# Reading a nanobody interface through its mutants

The target is a DUF721 domain-containing protein from Burkholderiales, possibly a single domain of it: MSEGLARLGWLLQESNRRLALVSPCLPGALKRFVQAGTLDEDGWTLLASNAAVAAKLRQLHPRLEQMLVEAGLQPSRVRIKVLSPRA

The starting binder is a nanobody of 116 residues: EVQLVESGGGLVQAGGSLRLFCAASGFTLSDYWAAWLRQAPGKRREWVALIWPGGGTQYADSVKDRFTISRDNAKNTVSLQMNSLKPEDTAIYFCARGRGSSDILWGQGTQVTVSS

Predicted structure:
């Protein structure tokens, strides 16, 4: 894989790795309503299908970040964003 | 059938603009990340732009501020707006989508040629 493809592969792998690591603390019913998103120097985005799912994720937020810290991942900050339908 | 089809390539003068389209069929593109990559003659394929589910975008340094990736969920397409084109942007441009680092689907590519 070229260096350009390696960068894309790394972004994809590391974002989805974080989703896999936090997935066990999610209620099974929520798992299909969350997705991995942007990974940058400041943190990682966990996407919620709607505001109700996001509210439940925010209740879990300290546990989500703790799981990343326990896995030794940097950055360990988690941003929760709602996927909004566009008008 | 599951496929991606690129379009919008062509010949354009340096400094010009071009918009590429990637149409998805057989699946809902917004459930996946989508990306543009390119391959110039004699060179390795390189990543250009990425759009995540939820709309976050990331770009290669060489195209940052000149290219914009976007998605149209109603048309099930992803597009690449290319501005301030340079001869070194000449390449075959490929669309890809996937989930994680696997399940990657590639298009056949569309040629972009930038003349001086």
């Amino acid at each position: 894989m070229s260096e350009g493809l390696a960068r894309l592969g790394w972004l994809l792998q590391e974002s989805n790795r974080r989703l896999a690591l936090v997935s066990p603390c999610l209620p099974g019913a929520l798992k299909r309503f969350v997705q991995a998103g942007t990974l940058d120097e400041d943190g990682w985005t966990l996407l919620a299908s709607n505001a109700a799912v996001a509210a439940k994720l925010r209740q879990l937020h300290p546990r989500l970040e703790q799981m990343l810290v326990e896995a030794g991942l940097q950055p360990s900050r988690v941003r929760i964003k709602v996927l909004s339908p566009r008008a | 059938e599951v496929q991606l089809v690129e379009s919008g390539g062509g010949l354009v003068q340096a400094g010009g603009s071009l918009r590429l389209f990637c149409a998805a069929s057989g699946f809902t593109l917004s459930d996946y990340w989508a990306a543009w990559l390119r391959q110039a003659p004699g060179k390795r394929r390189e990543w250009v732009a990425l759009i995540w589910p939820g709309g976050g975008t990331q770009y290669a340094d060489s195209v940052k501020d000149r290219f914009t990736i976007s998605r149209d969920n109603a048309k099930n397409t992803v597009s690449l707006q290319m501005n301030s084109l340079k001869p070194e942007d000449t390449a075959i441009y490929f669309c890809a989508r996937g989930r994680g680092s696997s399940d990657i689907l590639w298009g056949q590519g569309t040629q972009v040629t930038v003349s001086s």

The site combines two surfaces of the target. A helix presents Leu5, Leu8, Leu11 and Leu12, with the polar Ser15 and Asn16 further along. Beside it, strands carry Gln35 to Asp40, Thr45, Leu47 and Lys81, leading to a loop from Leu83 to Ala87.

At the start, the binder's framework residues Leu37 and Trp47 rest on the helix, along with Trp33 of CDR1 and Leu50 and Gln58 of CDR2. Its Trp52 spans helix and strand. Numbering is sequential along each chain and follows no antibody scheme.

All structures and changes in binding here are computed, and none is measured.

## 1. Leu50 to Tyr, Pro53 to Tyr, Gly100 to Lys

The binder's Leu50 packs against target Leu8 and Leu12. Its Pro53 grazes Gln35, Leu47 and Leu83, and its Gly100, in CDR3, brushes Leu12 and Asn16.

The result is a large predicted loss, and the starting design remains the running best. The mutant has no reliable placement on the target. All three side chains grow, so crowding is plausible, but no single mutation can be blamed.

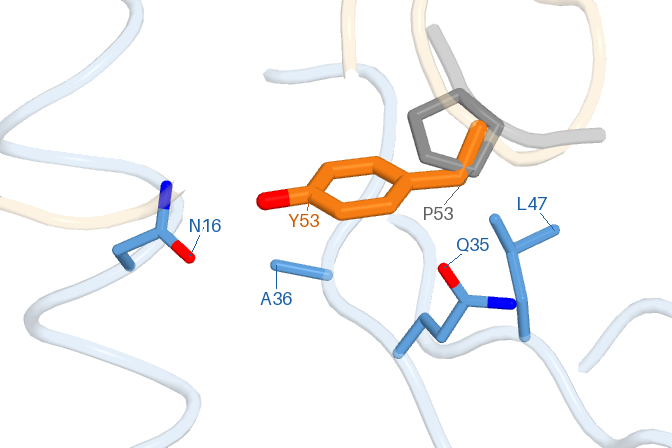
Pro53 to Tyr, laid onto the earlier pose near target Asn16, Gln35, Ala36 and Leu47, with the old side chain gray, the new one orange and target residues blue. These views use one predicted model apiece and draw its polar contacts as dashes; the discussion ignores those that don't recur across predictions.

## 2. Ser30 to Asp, Trp33 to Phe, Pro53 to Ser

In CDR1, Ser30 has no steady partner, while Trp33 lies against target Leu12. Pro53 sits at the edge of the strands.

This mutant gives a predicted loss and is set aside. Its pose is too uncertain to show which mutation matters.

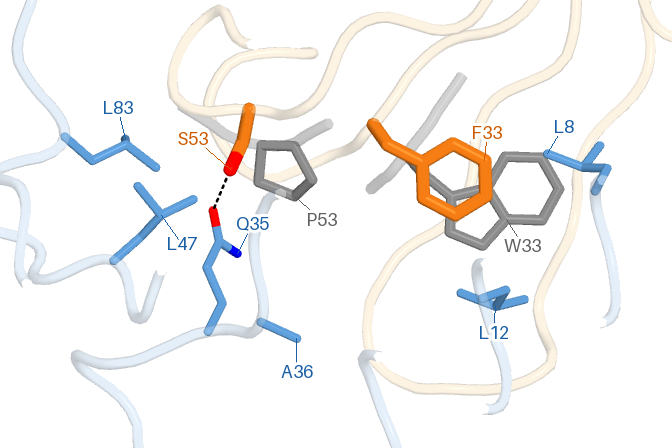
Pro53 to Ser and Trp33 to Phe, with target Leu8, Leu12, Gln35, Leu47 and Leu83.

## 3. Gly54 to Asp

Gly54, in CDR2, makes only glancing contact with target Leu47 and Leu83.

A predicted gain makes this mutant the running best. Asp54 hydrogen-bonds to target Thr38, including its backbone, and to Thr45, while packing against Thr45 and Leu47. Binder Leu50 also picks up Leu11. The carboxylate probably satisfies polar groups that glycine has no side chain to reach.

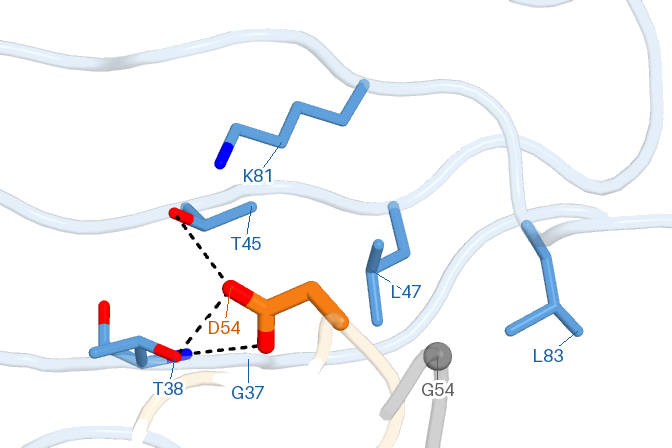
Gly54 to Asp, with target Thr38, Thr45, Leu47 and Lys81.

## 4. Trp33 to Phe

The indole of binder Trp33 covers target Leu12.

Substituting the smaller ring brings a predicted loss, so tryptophan stays. Phe33 still meets Leu12, and Asp54 gains a salt bridge to target Lys81, but binder Leu50 and Trp52 both lose Leu11. The larger ring may help seat its neighbors on the helix.

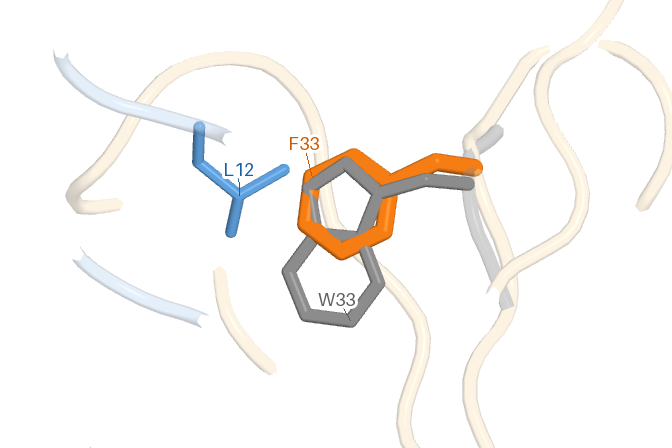
Trp33 to Phe, beside target Leu12.

## 5. Ser30 to Arg

In the running best, Ser30 just reaches target Leu83 and Arg86.

Here the outcome is a predicted gain, and the mutation is carried forward. Arg30 packs on Leu83 and hydrogen-bonds to the backbone of Ser84. Arginine likely suits this loop because its long stem can cover a leucine while its tip donates to a carbonyl.

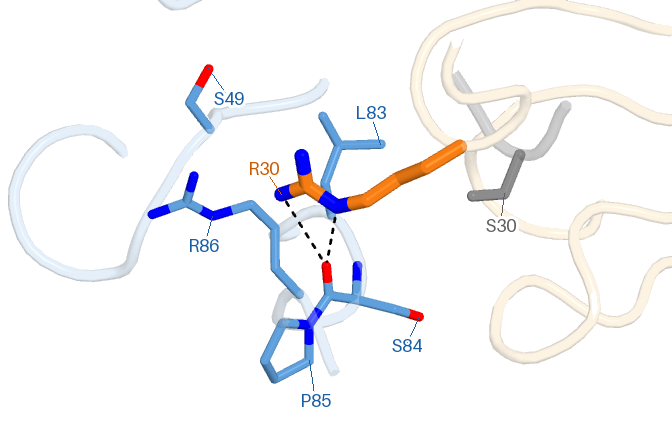
Ser30 to Arg, with target Leu83, Ser84, Pro85 and Arg86.

## 6. Asp54 to Pro

Binder Asp54 hydrogen-bonds to target Thr38 and rests against Thr45 and Leu47.

Proline produces a large predicted loss, and Asp54 is retained. No dependable pose emerges. Proline lacks the carboxylate and restricts the backbone, and either could disrupt this part of CDR2.

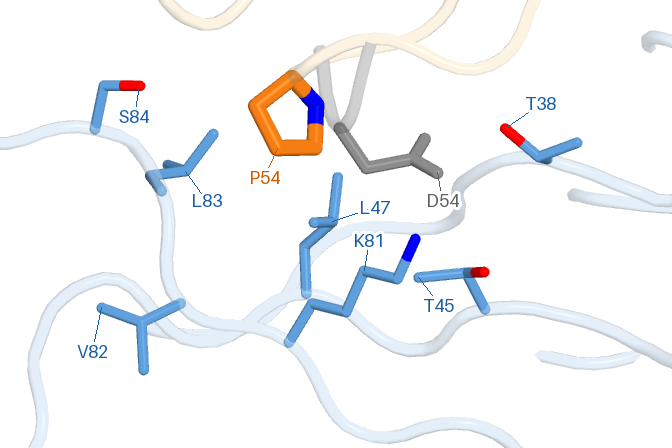
Asp54 to Pro, laid onto the earlier pose near target Thr38, Thr45, Leu47 and Lys81.

## 7. Ser101 to Asn

Ser101, in CDR3, lightly touches target Asn16.

Predicted binding is essentially unchanged, as is the running best. Asn101 skims Leu12, Gln13 and Asn16 without engaging them firmly, which suggests a peripheral position.

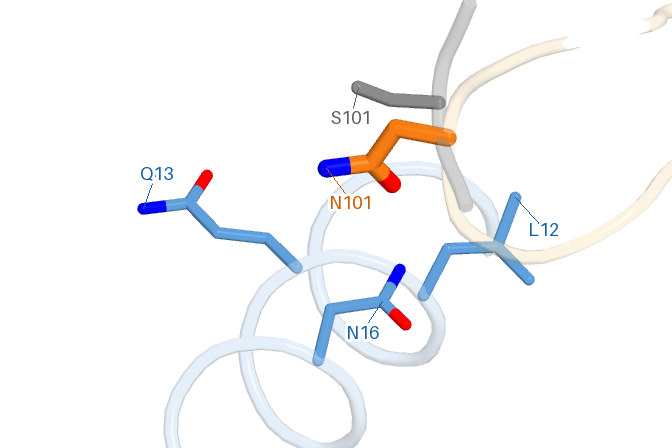
Ser101 to Asn, with target Leu12, Gln13 and Asn16.

## 8. Asp31 to Gly, Leu50 to Tyr, Ser101 to Glu

Asp31, in CDR1, hydrogen-bonds through its backbone to target Gln35. Leu50 packs on Leu8 and Leu11, and Ser101 lies near Asn16.

Together the mutations give a large predicted loss, and none is kept. Gly31 preserves the backbone bond, Glu101 meets Gln13, and Arg30 adds Pro85. Tyr50 packs on Leu8 and Leu12 and bonds to the Leu8 backbone, but binder Trp47 loses Arg7 and Leu11. Tyrosine may displace the helix, although its effect is not isolated.

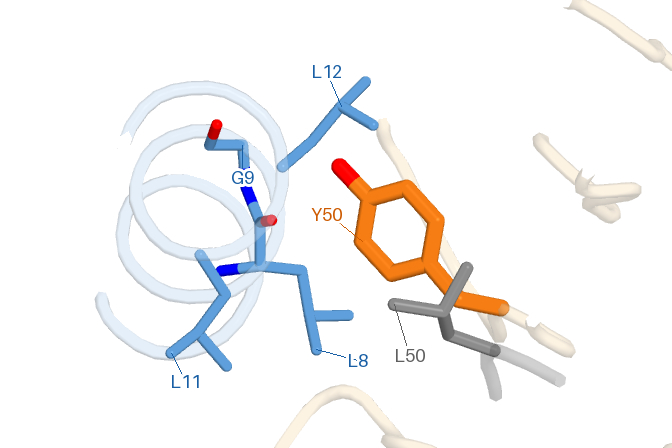
Leu50 to Tyr, with target Leu8, Gly9, Leu11 and Leu12.

## 9. Arg30 to Pro

Binder Arg30 lies along target Leu83 and bonds to the Ser84 backbone.

The change yields a predicted loss, leaving arginine in place. Pro30 has no lasting contact with the target. Like serine, it is probably too short to engage the loop.

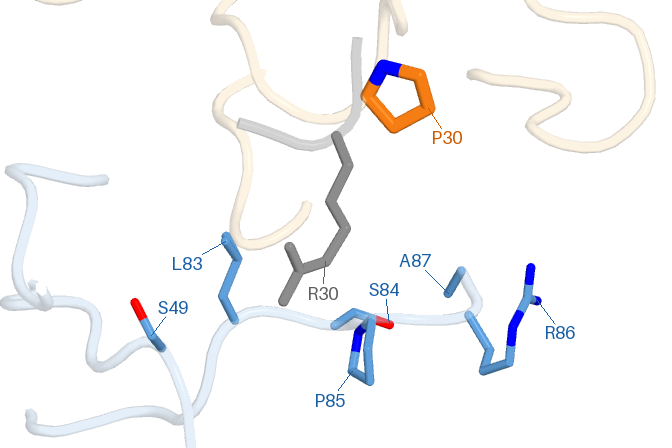
Arg30 to Pro, with target Leu83, Ser84, Pro85 and Arg86.

## 10. Trp33 to Val

This mutation again replaces the binder tryptophan covering target Leu12.

A large predicted loss follows, and the running best stands. Val33 still touches Leu12, and the backbone of binder Arg99 gains a bond to Asn16, but Trp47 and Leu50 lose Leu11. The order Trp, Phe, Val suggests that bulk here supports the surrounding hydrophobic packing.

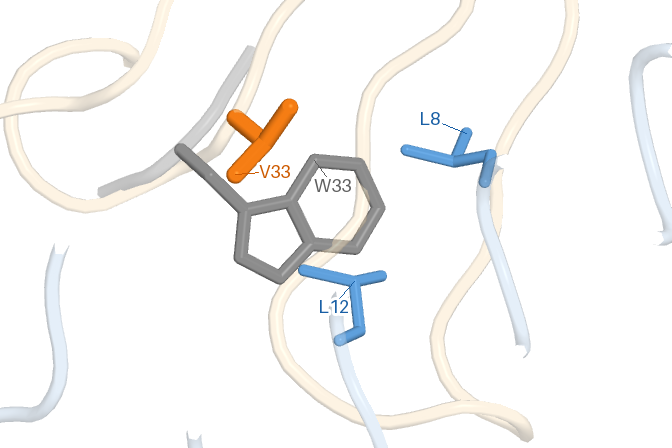
Trp33 to Val, with target Leu8 and Leu12.

## 11. Asp31 to Gly

Binder Asp31 holds target Gln35 through its main chain.

On its own, glycine gives a predicted gain and joins the running best. The backbone bond persists, so the contacts do not explain the improvement. The loss in mutant 8 now points toward Tyr50, Glu101 or the combination.

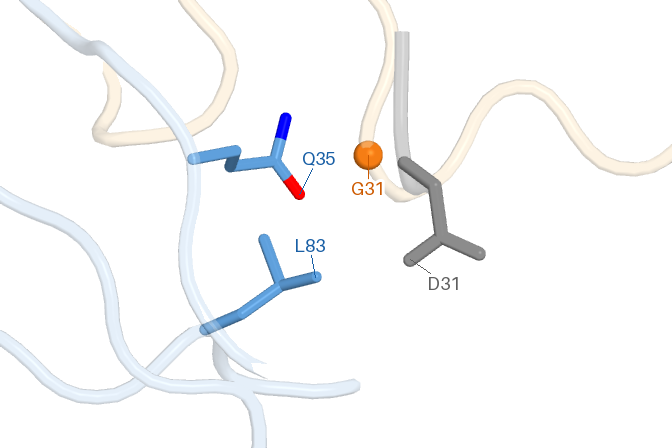
Asp31 to Gly, with target Gln35 and Leu83.

## 12. Leu50 to Val, Trp52 to Leu, Asp54 to Met

All three sit in CDR2. Leu50 meets target Leu8 and Leu11, and Trp52 covers Leu11, Leu12, Ser15, Gly37 and Thr38. Asp54 bonds to Thr38 and Thr45 and packs on Leu47.

The mutant shows a large predicted loss and is dropped. It finds no convincing pose. Hydrophobic surface and hydrogen bonding are reduced together, so their contributions cannot be separated.

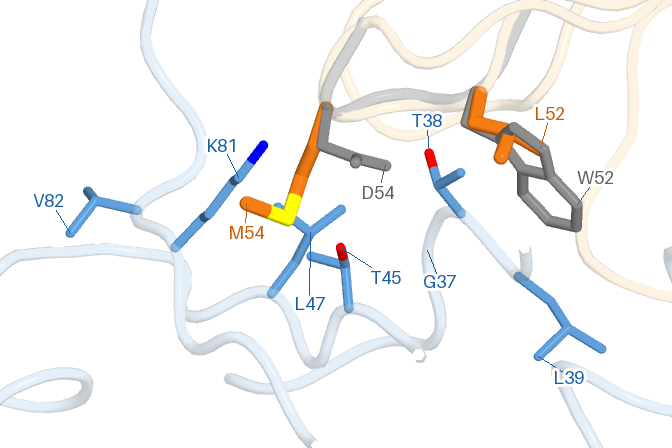
Trp52 to Leu and Asp54 to Met, laid onto the earlier pose near target Gly37, Thr38, Thr45 and Leu47.

## 13. Gly31 to Ala, Pro53 to Ala, Arg99 to Thr

The binder's Gly31 bonds to target Gln35, Pro53 now packs on Leu47, and Arg99, in CDR3, grazes Gln35.

The set delivers a predicted gain, and all three mutations are carried forward. Ala31 keeps the backbone bond, Ala53 lightly touches Gln35, Leu47 and Leu83, and Thr99 brushes Asn16. Asp54 loses its bond to Thr45, and Arg30 comes close to the like-charged target Arg86. These contacts offer no clear reason for the gain.

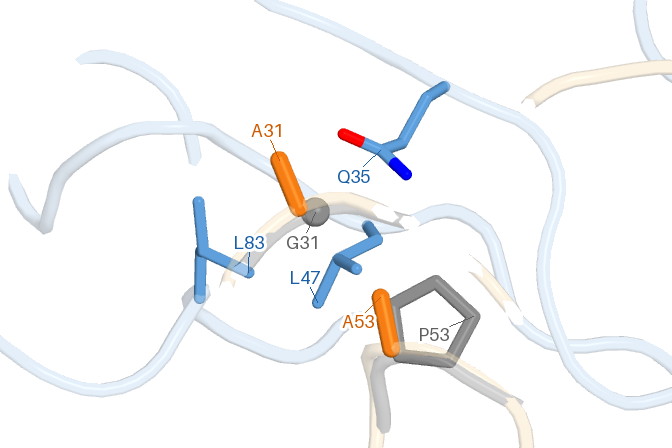
Pro53 to Ala and Gly31 to Ala, with target Gln35, Leu47 and Leu83.

## 14. Thr99 to Arg

Binder Thr99 has only a faint contact with target Asn16.

Restoring arginine brings no appreciable predicted gain or loss, so Thr99 remains. Arg99 has no steady partner. The preceding gain therefore probably comes from Ala31, Ala53 or both.

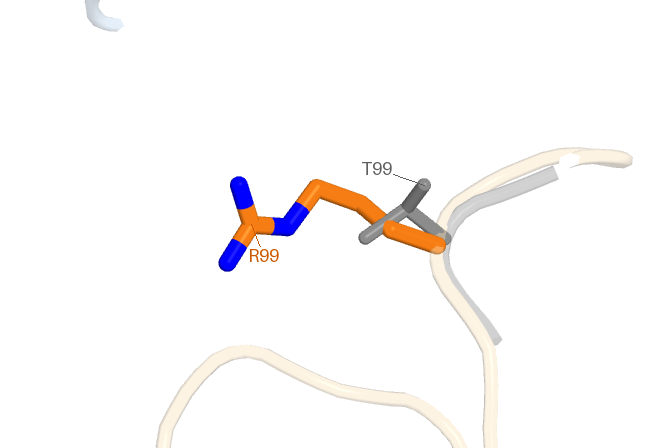
Thr99 to Arg, with no target residue close enough to be drawn.

## 15. Asp54 to Ser

Binder Asp54 bonds to target Thr38 and packs against Thr45 and Leu47.

With serine there is a large predicted loss, and aspartate stays. Yet Ser54 reproduces these contacts, and the backbone of binder Gly56 adds a bond to Thr38. The missing charge may be the explanation: a carboxylate accepts hydrogen bonds strongly, and target Lys81 is nearby, though a salt bridge appears in only some models.

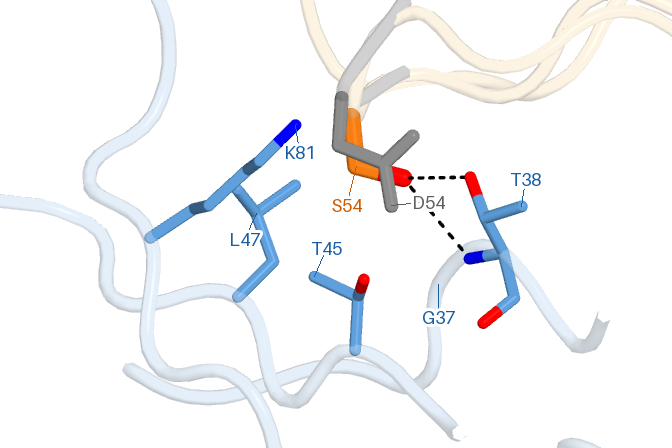
Asp54 to Ser, with target Thr38, Thr45, Leu47 and Lys81.

## 16. Ala31 to Gly, Gln58 to Asn, Ser101 to Val

The binder's Ala31 bonds to target Gln35. Its Gln58 packs on Leu11 and bonds to the Leu39 backbone, while Ser101 skims Leu12.

Predicted binding stays about level, and the running best is not replaced. Gly31 and Asn58 preserve the earlier contacts, and Val101 packs on Leu12 and Gln13. Leu50 adds Leu12, while Asp54 packs on Thr38 and pairs with Lys81. Extra contacts need not mean a predicted gain, although opposing effects could be cancelling.

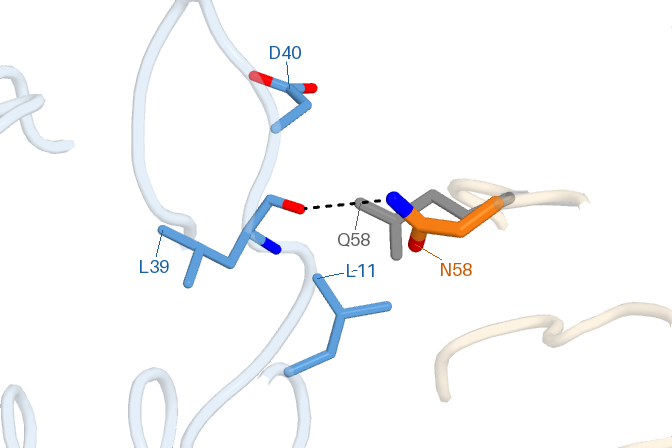
Gln58 to Asn, with target Leu11, Leu39 and Asp40.

## 17. Arg30 to Asp, Trp52 to Phe, Asp54 to Asn

Binder Arg30 packs on target Leu83 and Arg86 and bonds to the Ser84 backbone. Trp52 bridges helix and strand, and Asp54 bonds to Thr38.

This combination ends in a large predicted loss and is not kept. No trustworthy pose is found. Lost reach at 30, a smaller ring at 52 and lost charge at 54 could each contribute.

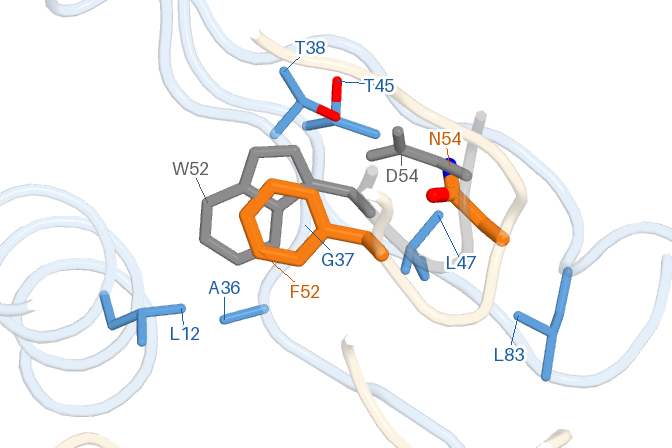
Trp52 to Phe and Asp54 to Asn, laid onto the earlier pose near target Leu12, Gly37, Thr38, Thr45 and Leu47.

## The resulting design

Mutant 13 is the best overall, with a large predicted gain over the start and a confidently modelled interface. It carries Ser30 to Arg, Asp31 to Ala, Pro53 to Ala, Gly54 to Asp and Arg99 to Thr.

Its sequence is: EVQLVESGGGLVQAGGSLRLFCAASGFTLRAYWAAWLRQAPGKRREWVALIWADGGTQYADSVKDRFTISRDNAKNTVSLQMNSLKPEDTAIYFCARGTGSSDILWGQGTQVTVSS

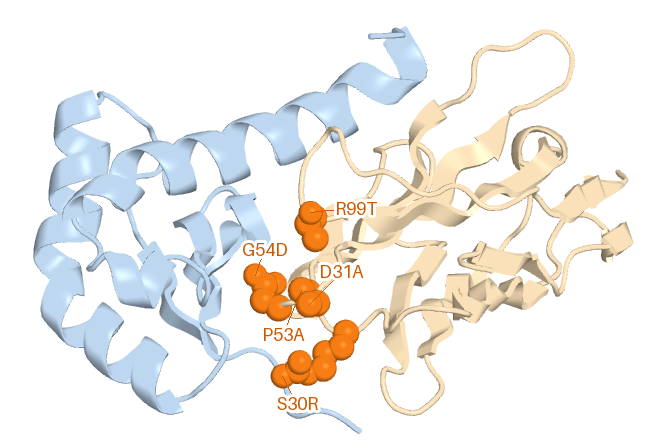
The whole final complex, with the target pale blue, the binder pale orange and side chains that differ from the start as orange spheres.

## What this target wants from a binder

Against the target's leucine-rich helix, the predictions favor a broad hydrophobic surface built from binder Trp33, Leu37, Trp47, Leu50 and Trp52. The evidence is clearest for tryptophan at 33, where smaller side chains give predicted losses. Leu50 and Trp52 are changed only in combinations, all unfavorable, so the case for keeping them is less direct.

On the strands, the predictions favor aspartate at binder position 54, facing target Thr38, Thr45 and Lys81. At the loop, they favor arginine at 30, reaching Leu83 and Ser84 despite the nearby Arg86. Small residues suit 31, which bonds through its backbone, and alanine is compatible with 53. Positions 99 and 101 appear more permissive.

The predictions argue against shrinking Trp33, placing proline at 30 or 54, and trading Asp54 for serine, even when the modelled contacts look the same. Tyrosine at 50 is also suspect, though it is never tested alone.